Side-chain changes in a nanobody directed at a Desulfovibrionaceae acylphosphatase

A surface that mixes opposite charges with exposed hydrocarbon is awkward to bind, because covering its nonpolar parts can also strip water from the charged groups beside them. The site on this Desulfovibrionaceae acylphosphatase posed that problem: a helical face bearing methionine, lysine and arginine adjoined a strand rich in acidic residues. All structures and effects on binding described here were computed, and none was tested by experiment.

Target sequence: MTKSFHCVVTGKVKGGNFQSWVMDTATNMGLTGWVRYLSDDKAEILLQGEMAQAMRFKRKMRDEAPLPEVQDIEHEIIEHDKSYDGFEMRG

Starting nanobody (VHH): QLQLVESGGGLVQPGGSLRLSCEASGSTSPPHLMAWYRQAPGKQRELVAWITLRGITGYADSVKGRFTISRDNAKNTVYLQMNSLRPEDTAIYYCAADESPYSIDFDHWGKGTPVTVSS

Predicted starting complex, target first:
């Protein structure tokens, strides 16, 4: 089990460089995991690494992410069955 | 409004112990995420320990094995048991909370409780 920072972003999340931005930002902060779209208006992000960095990532996403509209960011720290060595965009 | 009040700080010798408390009031339910931060003079505030509603905990590497975070949801209180204290643990300790899963940043902070570890 690996402690992971789990986020669900609601809003207009498709169409931009959002997933690329997430991957680049997370990687630069030493975080691994993945990002995927759940629907046209929801994206899911799972982050592993230093939790202080994951918390900073959430703040950066609110302030800097290339999204047309963000309504909500829901977060939870969870125990996850898998560890990731890098960061992956899932589409 | 959620209010956080820390207590339990003080002066202690190296190797000693202190127990910090953070009481949350002004809310009908326990906060989604509680954390202890600390800030030494001239340094950035750093995350020390955190605990979720479900009891998942984590610690900065510098305190692992010496500090224990816990919570009592009936009393709406979070504790930090600090054992084997060292001079480098000297700081103001702050309690912080995300009241809900939708909190953008730690949106509630206490005023801090000073801890001095010195001979």

Residues are numbered sequentially along each chain, without an antibody scheme. In the starting model, the binder's CDR3 loop reached from the target's Lys58, Arg59 and Arg62 to its strand residues Asp72 through His75, while CDR2 lay farther along the strand. Each mutant was made from, and compared with, the running best, initially this design.

The first mutant carried lysine in place of Arg54 in CDR2 and tryptophan in place of Tyr102 in CDR3. Predicted binding was weaker. Arg54 had formed a salt bridge with target Glu76, and Tyr102 had rested against target Asp72 and Glu74. The mutant could not be placed reliably on the target, and the effects of the mutations could not be separated.

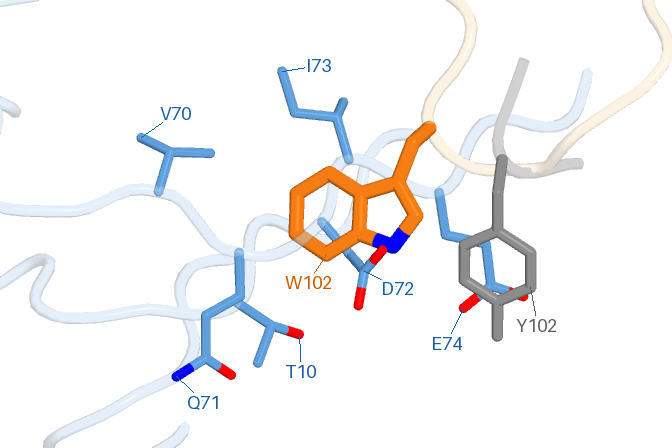
Tryptophan (orange) in place of Tyr102 (gray), overlaid on the earlier design's pose, with target residues including Asp72 and Glu74 in blue. Dashes in these pictures mark polar contacts in a single prediction; the text counts only contacts that most of the models share.

Alanine in place of Ile56 in CDR2, with asparagine in place of Asp98 in CDR3, was predicted to impair binding. Ile56 had covered target Lys3, Ile78 and Glu79, while Asp98 had paired with target Lys58 and hydrogen-bonded to His75. Lost nonpolar surface or lost charge might have mattered, but no dependable pose emerged.

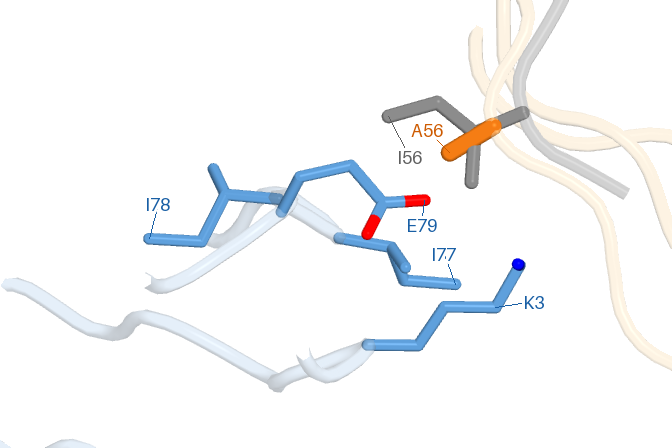
Alanine in place of Ile56, beside target Lys3, Ile77, Ile78 and Glu79.

Serine in place of Pro101 in CDR3 was predicted to be harmful. The proline's backbone had hydrogen-bonded to target His75, including its main chain. Serine could offer the same carbonyl, so the ring may have served to hold the loop in shape, although the mutant's placement was uncertain.

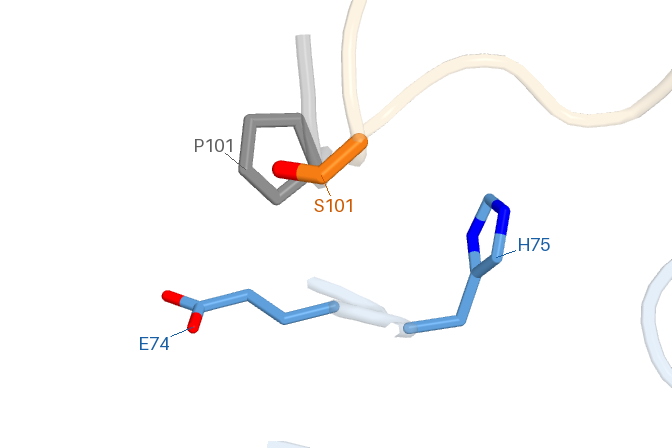
Serine in place of Pro101, near target Glu74 and His75.

With phenylalanine in place of Ile104 in CDR3, predicted binding was weaker. The isoleucine had leaned on target Arg62 and made a backbone hydrogen bond to target Lys58. There was no trustworthy model of the new contacts to explain the result.

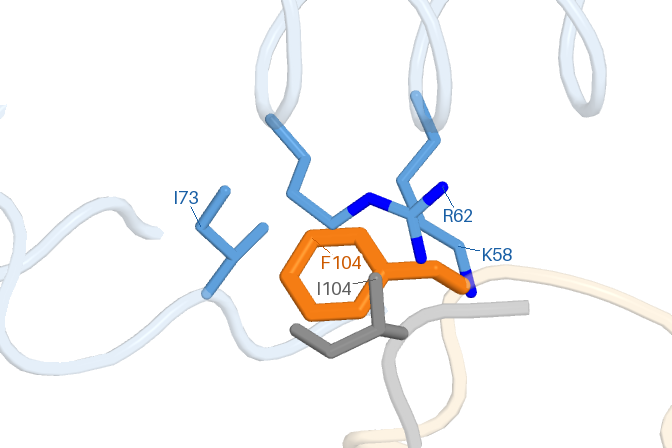
Phenylalanine in place of Ile104, near target Lys58, Arg62 and Ile73.

Glutamine in place of Ile104 was predicted to diminish binding. It put a polar amide where hydrocarbon had met target Arg62, but the pose was too doubtful to establish a cause.

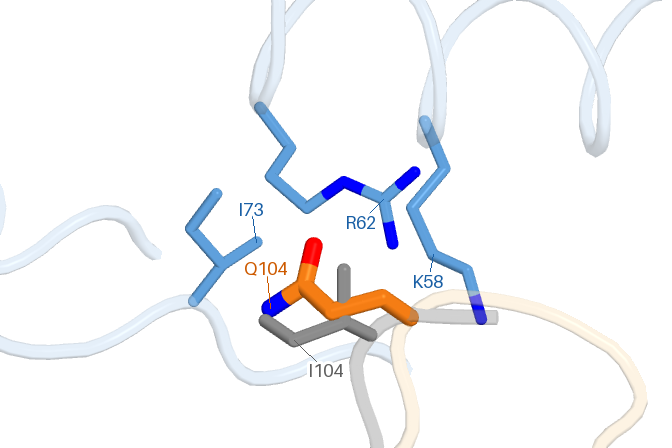
Glutamine in place of Ile104, with target Lys58, Arg62 and Ile73.

Proline in place of Thr57 in CDR2 was predicted to weaken binding. Thr57 had hydrogen-bonded through its backbone to target Lys3. Proline restricts the main chain and lacks an amide hydrogen, so it may have distorted this segment, though no reliable complex was obtained.

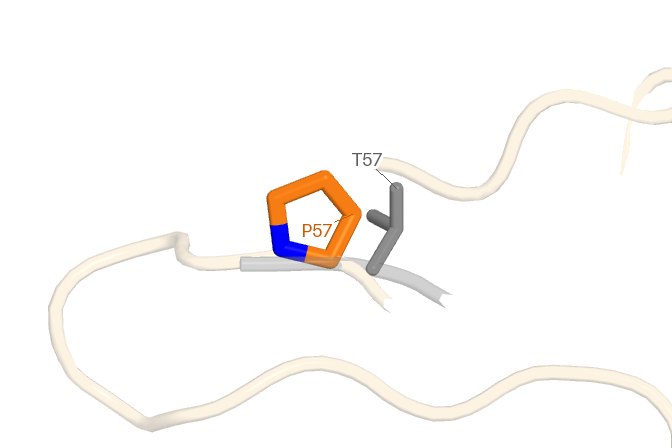
Proline in place of Thr57, with no target residue close enough to be drawn.

The next mutant, with tyrosine in place of Asp105 in CDR3, had weaker predicted binding. Its position on the target was unresolved, but a neutral ring could not reproduce the aspartate's salt bridge with target Arg59, a plausible reason for the decline. The starting design remained the running best.

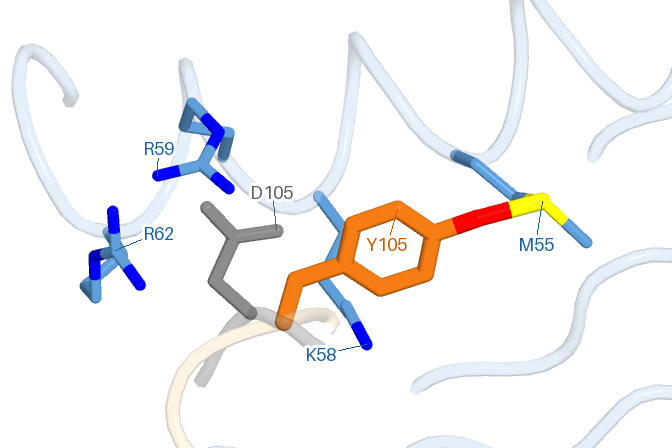
Tyrosine in place of Asp105, near target Met55, Lys58, Arg59 and Arg62.

Methionine in place of Asp98 and arginine in place of Tyr102, both in CDR3, were together predicted to strengthen binding greatly. Position 98 gave up its contacts with target Lys58 and His75 and settled against Met55, a nonpolar partner suited to methionine. Arg102 still lay along target Asp72 and Glu74, and added a salt bridge to Asp72.

Elsewhere, binder His32 gained a hydrogen bond to target His75, binder Leu47 exchanged target Ala52 for Met51, and binder Asp61 no longer sat close to the like-charged target Glu50. Binder Ile104 lost its backbone hydrogen bond to target Lys58. Nonpolar packing and better charge matching may both have contributed, but neither mutation could be credited alone. Both were carried forward in the new running best.

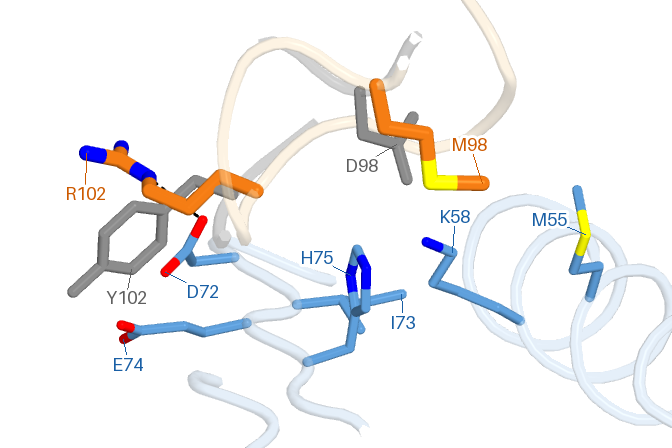
Methionine in place of Asp98 and arginine in place of Tyr102, with target Met55, Lys58, Asp72, Glu74 and His75.

Leucine in place of Ile104 was predicted to impair binding. The isomer kept contact with target Arg62 but traded Arg59 for Lys58, and binder Arg102 gained a salt bridge to target Glu74. These contacts did not clearly account for the loss.

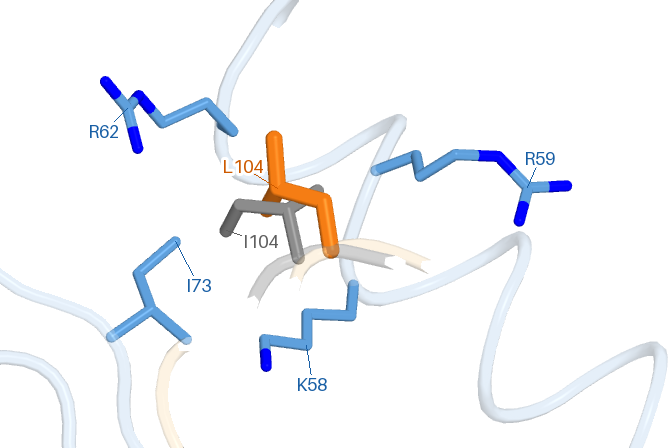
Leucine in place of Ile104, among target Lys58, Arg59, Arg62 and Ile73.

Lysine in place of Arg102, combined with aspartate in place of Ile104, left predicted binding about the same. Lys102 formed salt bridges with target Asp72 and Glu74, and Asp104 paired with target Arg62 while losing the packing against Arg59. Binder Asp61 also returned to the vicinity of target Glu50. The gains and losses may have cancelled, and neither mutation was kept.

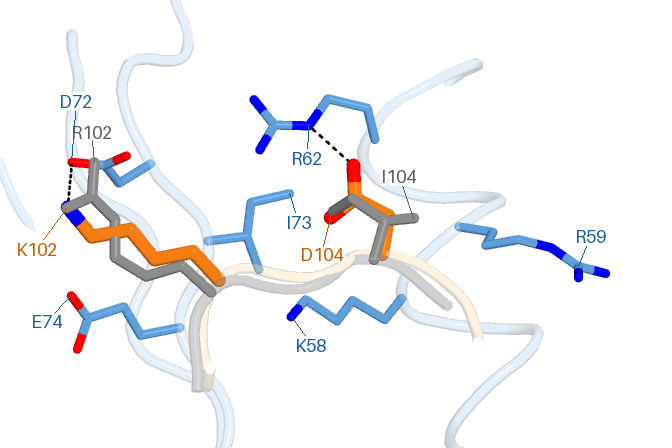
Lysine in place of Arg102 and aspartate in place of Ile104, with target Arg59, Arg62, Asp72 and Glu74.

With lysine in place of Ile56 and serine in place of Asp105, predicted binding was much weaker. In the running best, Ile56 had touched target Lys3 and Ile77 through Glu79, and Asp105 had paired with target Arg59. No credible pose was found. A positive charge beside target Lys3, the missing salt bridge, or both could have been responsible.

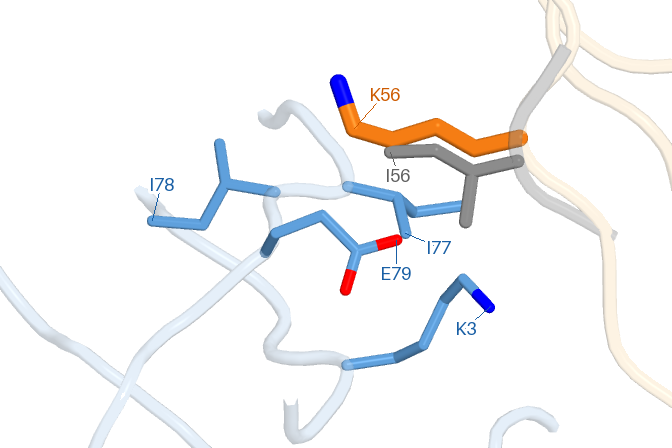
Lysine in place of Ile56, near target Lys3, Ile77, Ile78 and Glu79.

Asparagine in place of Arg102 and glutamine in place of Ile104 were jointly predicted to be harmful. The short, neutral Asn102 offered only a hydrogen bond to target Asp72, where arginine had supplied packing and a salt bridge. Gln104 retained target Arg62 but lost Arg59, and binder His32 lost its hydrogen bond to target His75. The result was consistent with a benefit from positive charge at position 102, without isolating it.

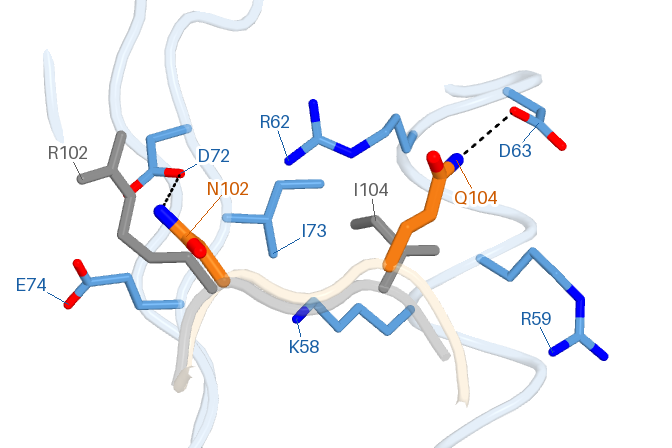
Asparagine in place of Arg102 and glutamine in place of Ile104, with target Arg59, Arg62, Asp72 and Glu74.

Phenylalanine in place of Ile104, now alongside Met98 and Arg102, was predicted to improve binding. The ring lay against target Lys58, Arg59, Arg62 and Ile73, and its backbone hydrogen-bonded to Arg59. Binder Pro101 gained a backbone hydrogen bond to target Lys58, binder Arg102 a salt bridge to target Glu74, and binder Phe106 contact with target Met51. A broad ring probably suited the long hydrocarbon stems of these basic residues. The same mutation had been predicted to harm the starting design, so its value apparently depended on one or both earlier CDR3 changes. This mutant became the running best.

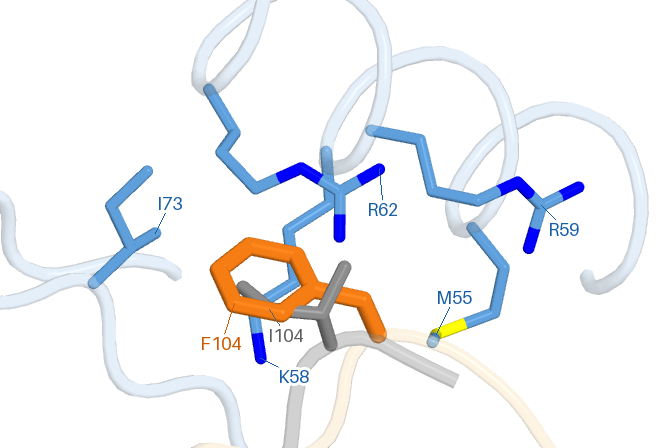
Phenylalanine in place of Ile104, among target Met55, Lys58, Arg59, Arg62 and Ile73.

Methionine in place of Ile56, with glutamine in place of Asp105, was predicted to diminish binding. Met56 touched the same target residues as isoleucine, whereas Gln105 only grazed target Met55 and Arg59. The lost salt bridge was the likelier cause, although a cost from the more flexible methionine could not be excluded.

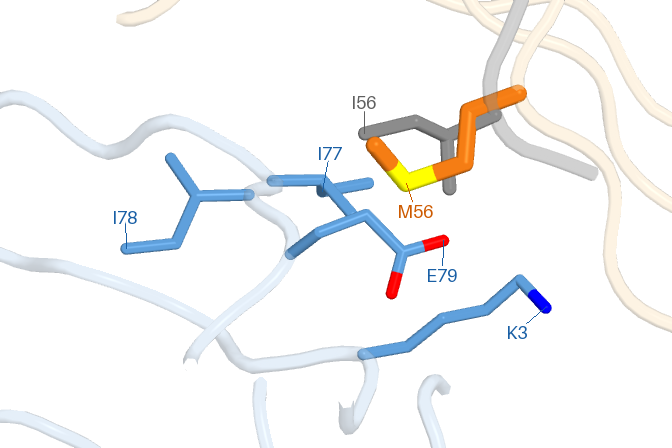
Methionine in place of Ile56, beside target Lys3, Ile77, Ile78 and Glu79.

Tyrosine in place of Arg102 and lysine in place of Asp105 were together predicted to weaken binding severely. The restored tyrosine lay against target Asp72 and Glu74 and hydrogen-bonded to the latter, but the salt bridges were gone. Lys105 lost target Arg59 and merely brushed Met55. Removing charge pairing from both strand and helix, while bringing a cation toward the basic helix, probably explained the large effect.

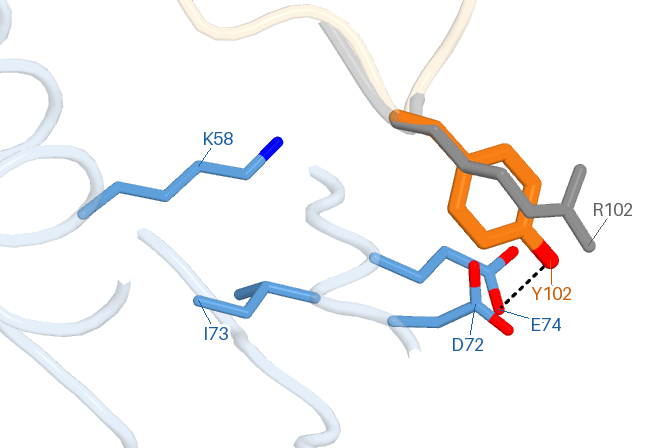
Tyrosine in place of Arg102, near target Lys58, Asp72, Ile73 and Glu74.

With phenylalanine in place of Thr52 in CDR2, predicted binding was weaker. Threonine had touched target Ile77, and the ring additionally reached Met51 and His75. However, binder Leu33, Trp50 and Phe106 lost their respective contacts with target Ile77, Lys3 and Met51, suggesting that the added bulk displaced its neighbors.

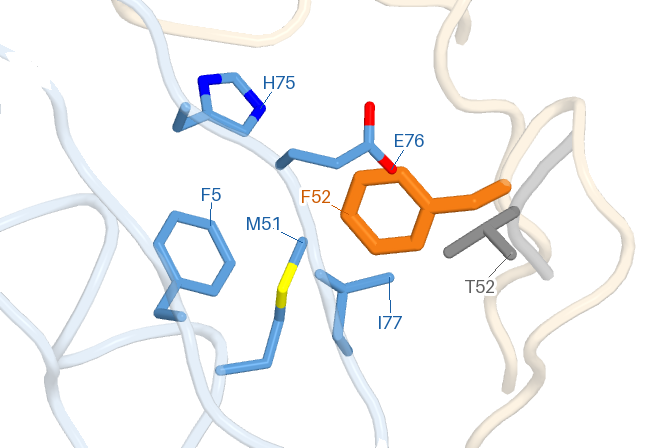
Phenylalanine in place of Thr52, with target Phe5, Met51, His75, Glu76 and Ile77.

The best design overall carried methionine in place of Asp98, arginine in place of Tyr102 and phenylalanine in place of Ile104. Its interface was modeled with confidence, and its predicted binding was much stronger than that of the starting nanobody.

Final sequence: QLQLVESGGGLVQPGGSLRLSCEASGSTSPPHLMAWYRQAPGKQRELVAWITLRGITGYADSVKGRFTISRDNAKNTVYLQMNSLRPEDTAIYYCAAMESPRSFDFDHWGKGTPVTVSS

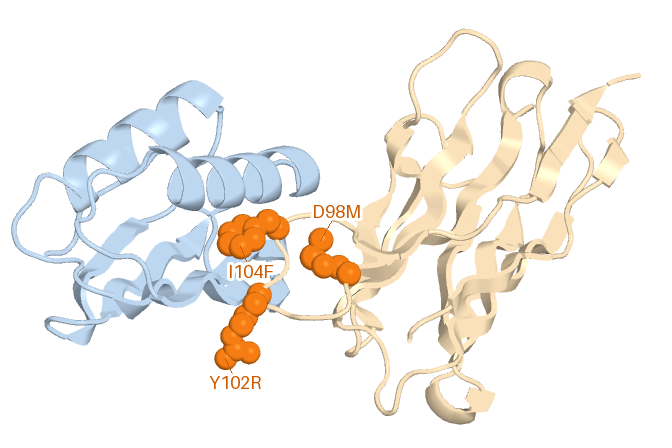
The final complex, with the target pale blue, the binder pale orange and side chains that differ from the start as orange spheres.

Against this target, the predictions favored a CDR3 that matched each charged region and covered the hydrocarbon between them. That meant a long, positive side chain at binder position 102 facing target Asp72 and Glu74, and aspartate at 105 facing target Arg59. It also meant methionine at 98 against target Met55, although this arrived only together with Arg102. Once those two were present, phenylalanine was preferred at 104, among the target's basic helical side chains.

The predictions also favored retaining binder Pro101 and Thr57, whose backbones bonded to target His75 and Lys3, and a small residue at 52, leaving room for binder Leu33 and Trp50 around target Ile77. Isoleucine remained the choice at 56, though its replacements were never examined alone. The changes to avoid were removing or reversing the charge at 105, adding bulk at 52, altering backbone constraints at 57 or 101 and, less certainly, giving up the positive charge at 102.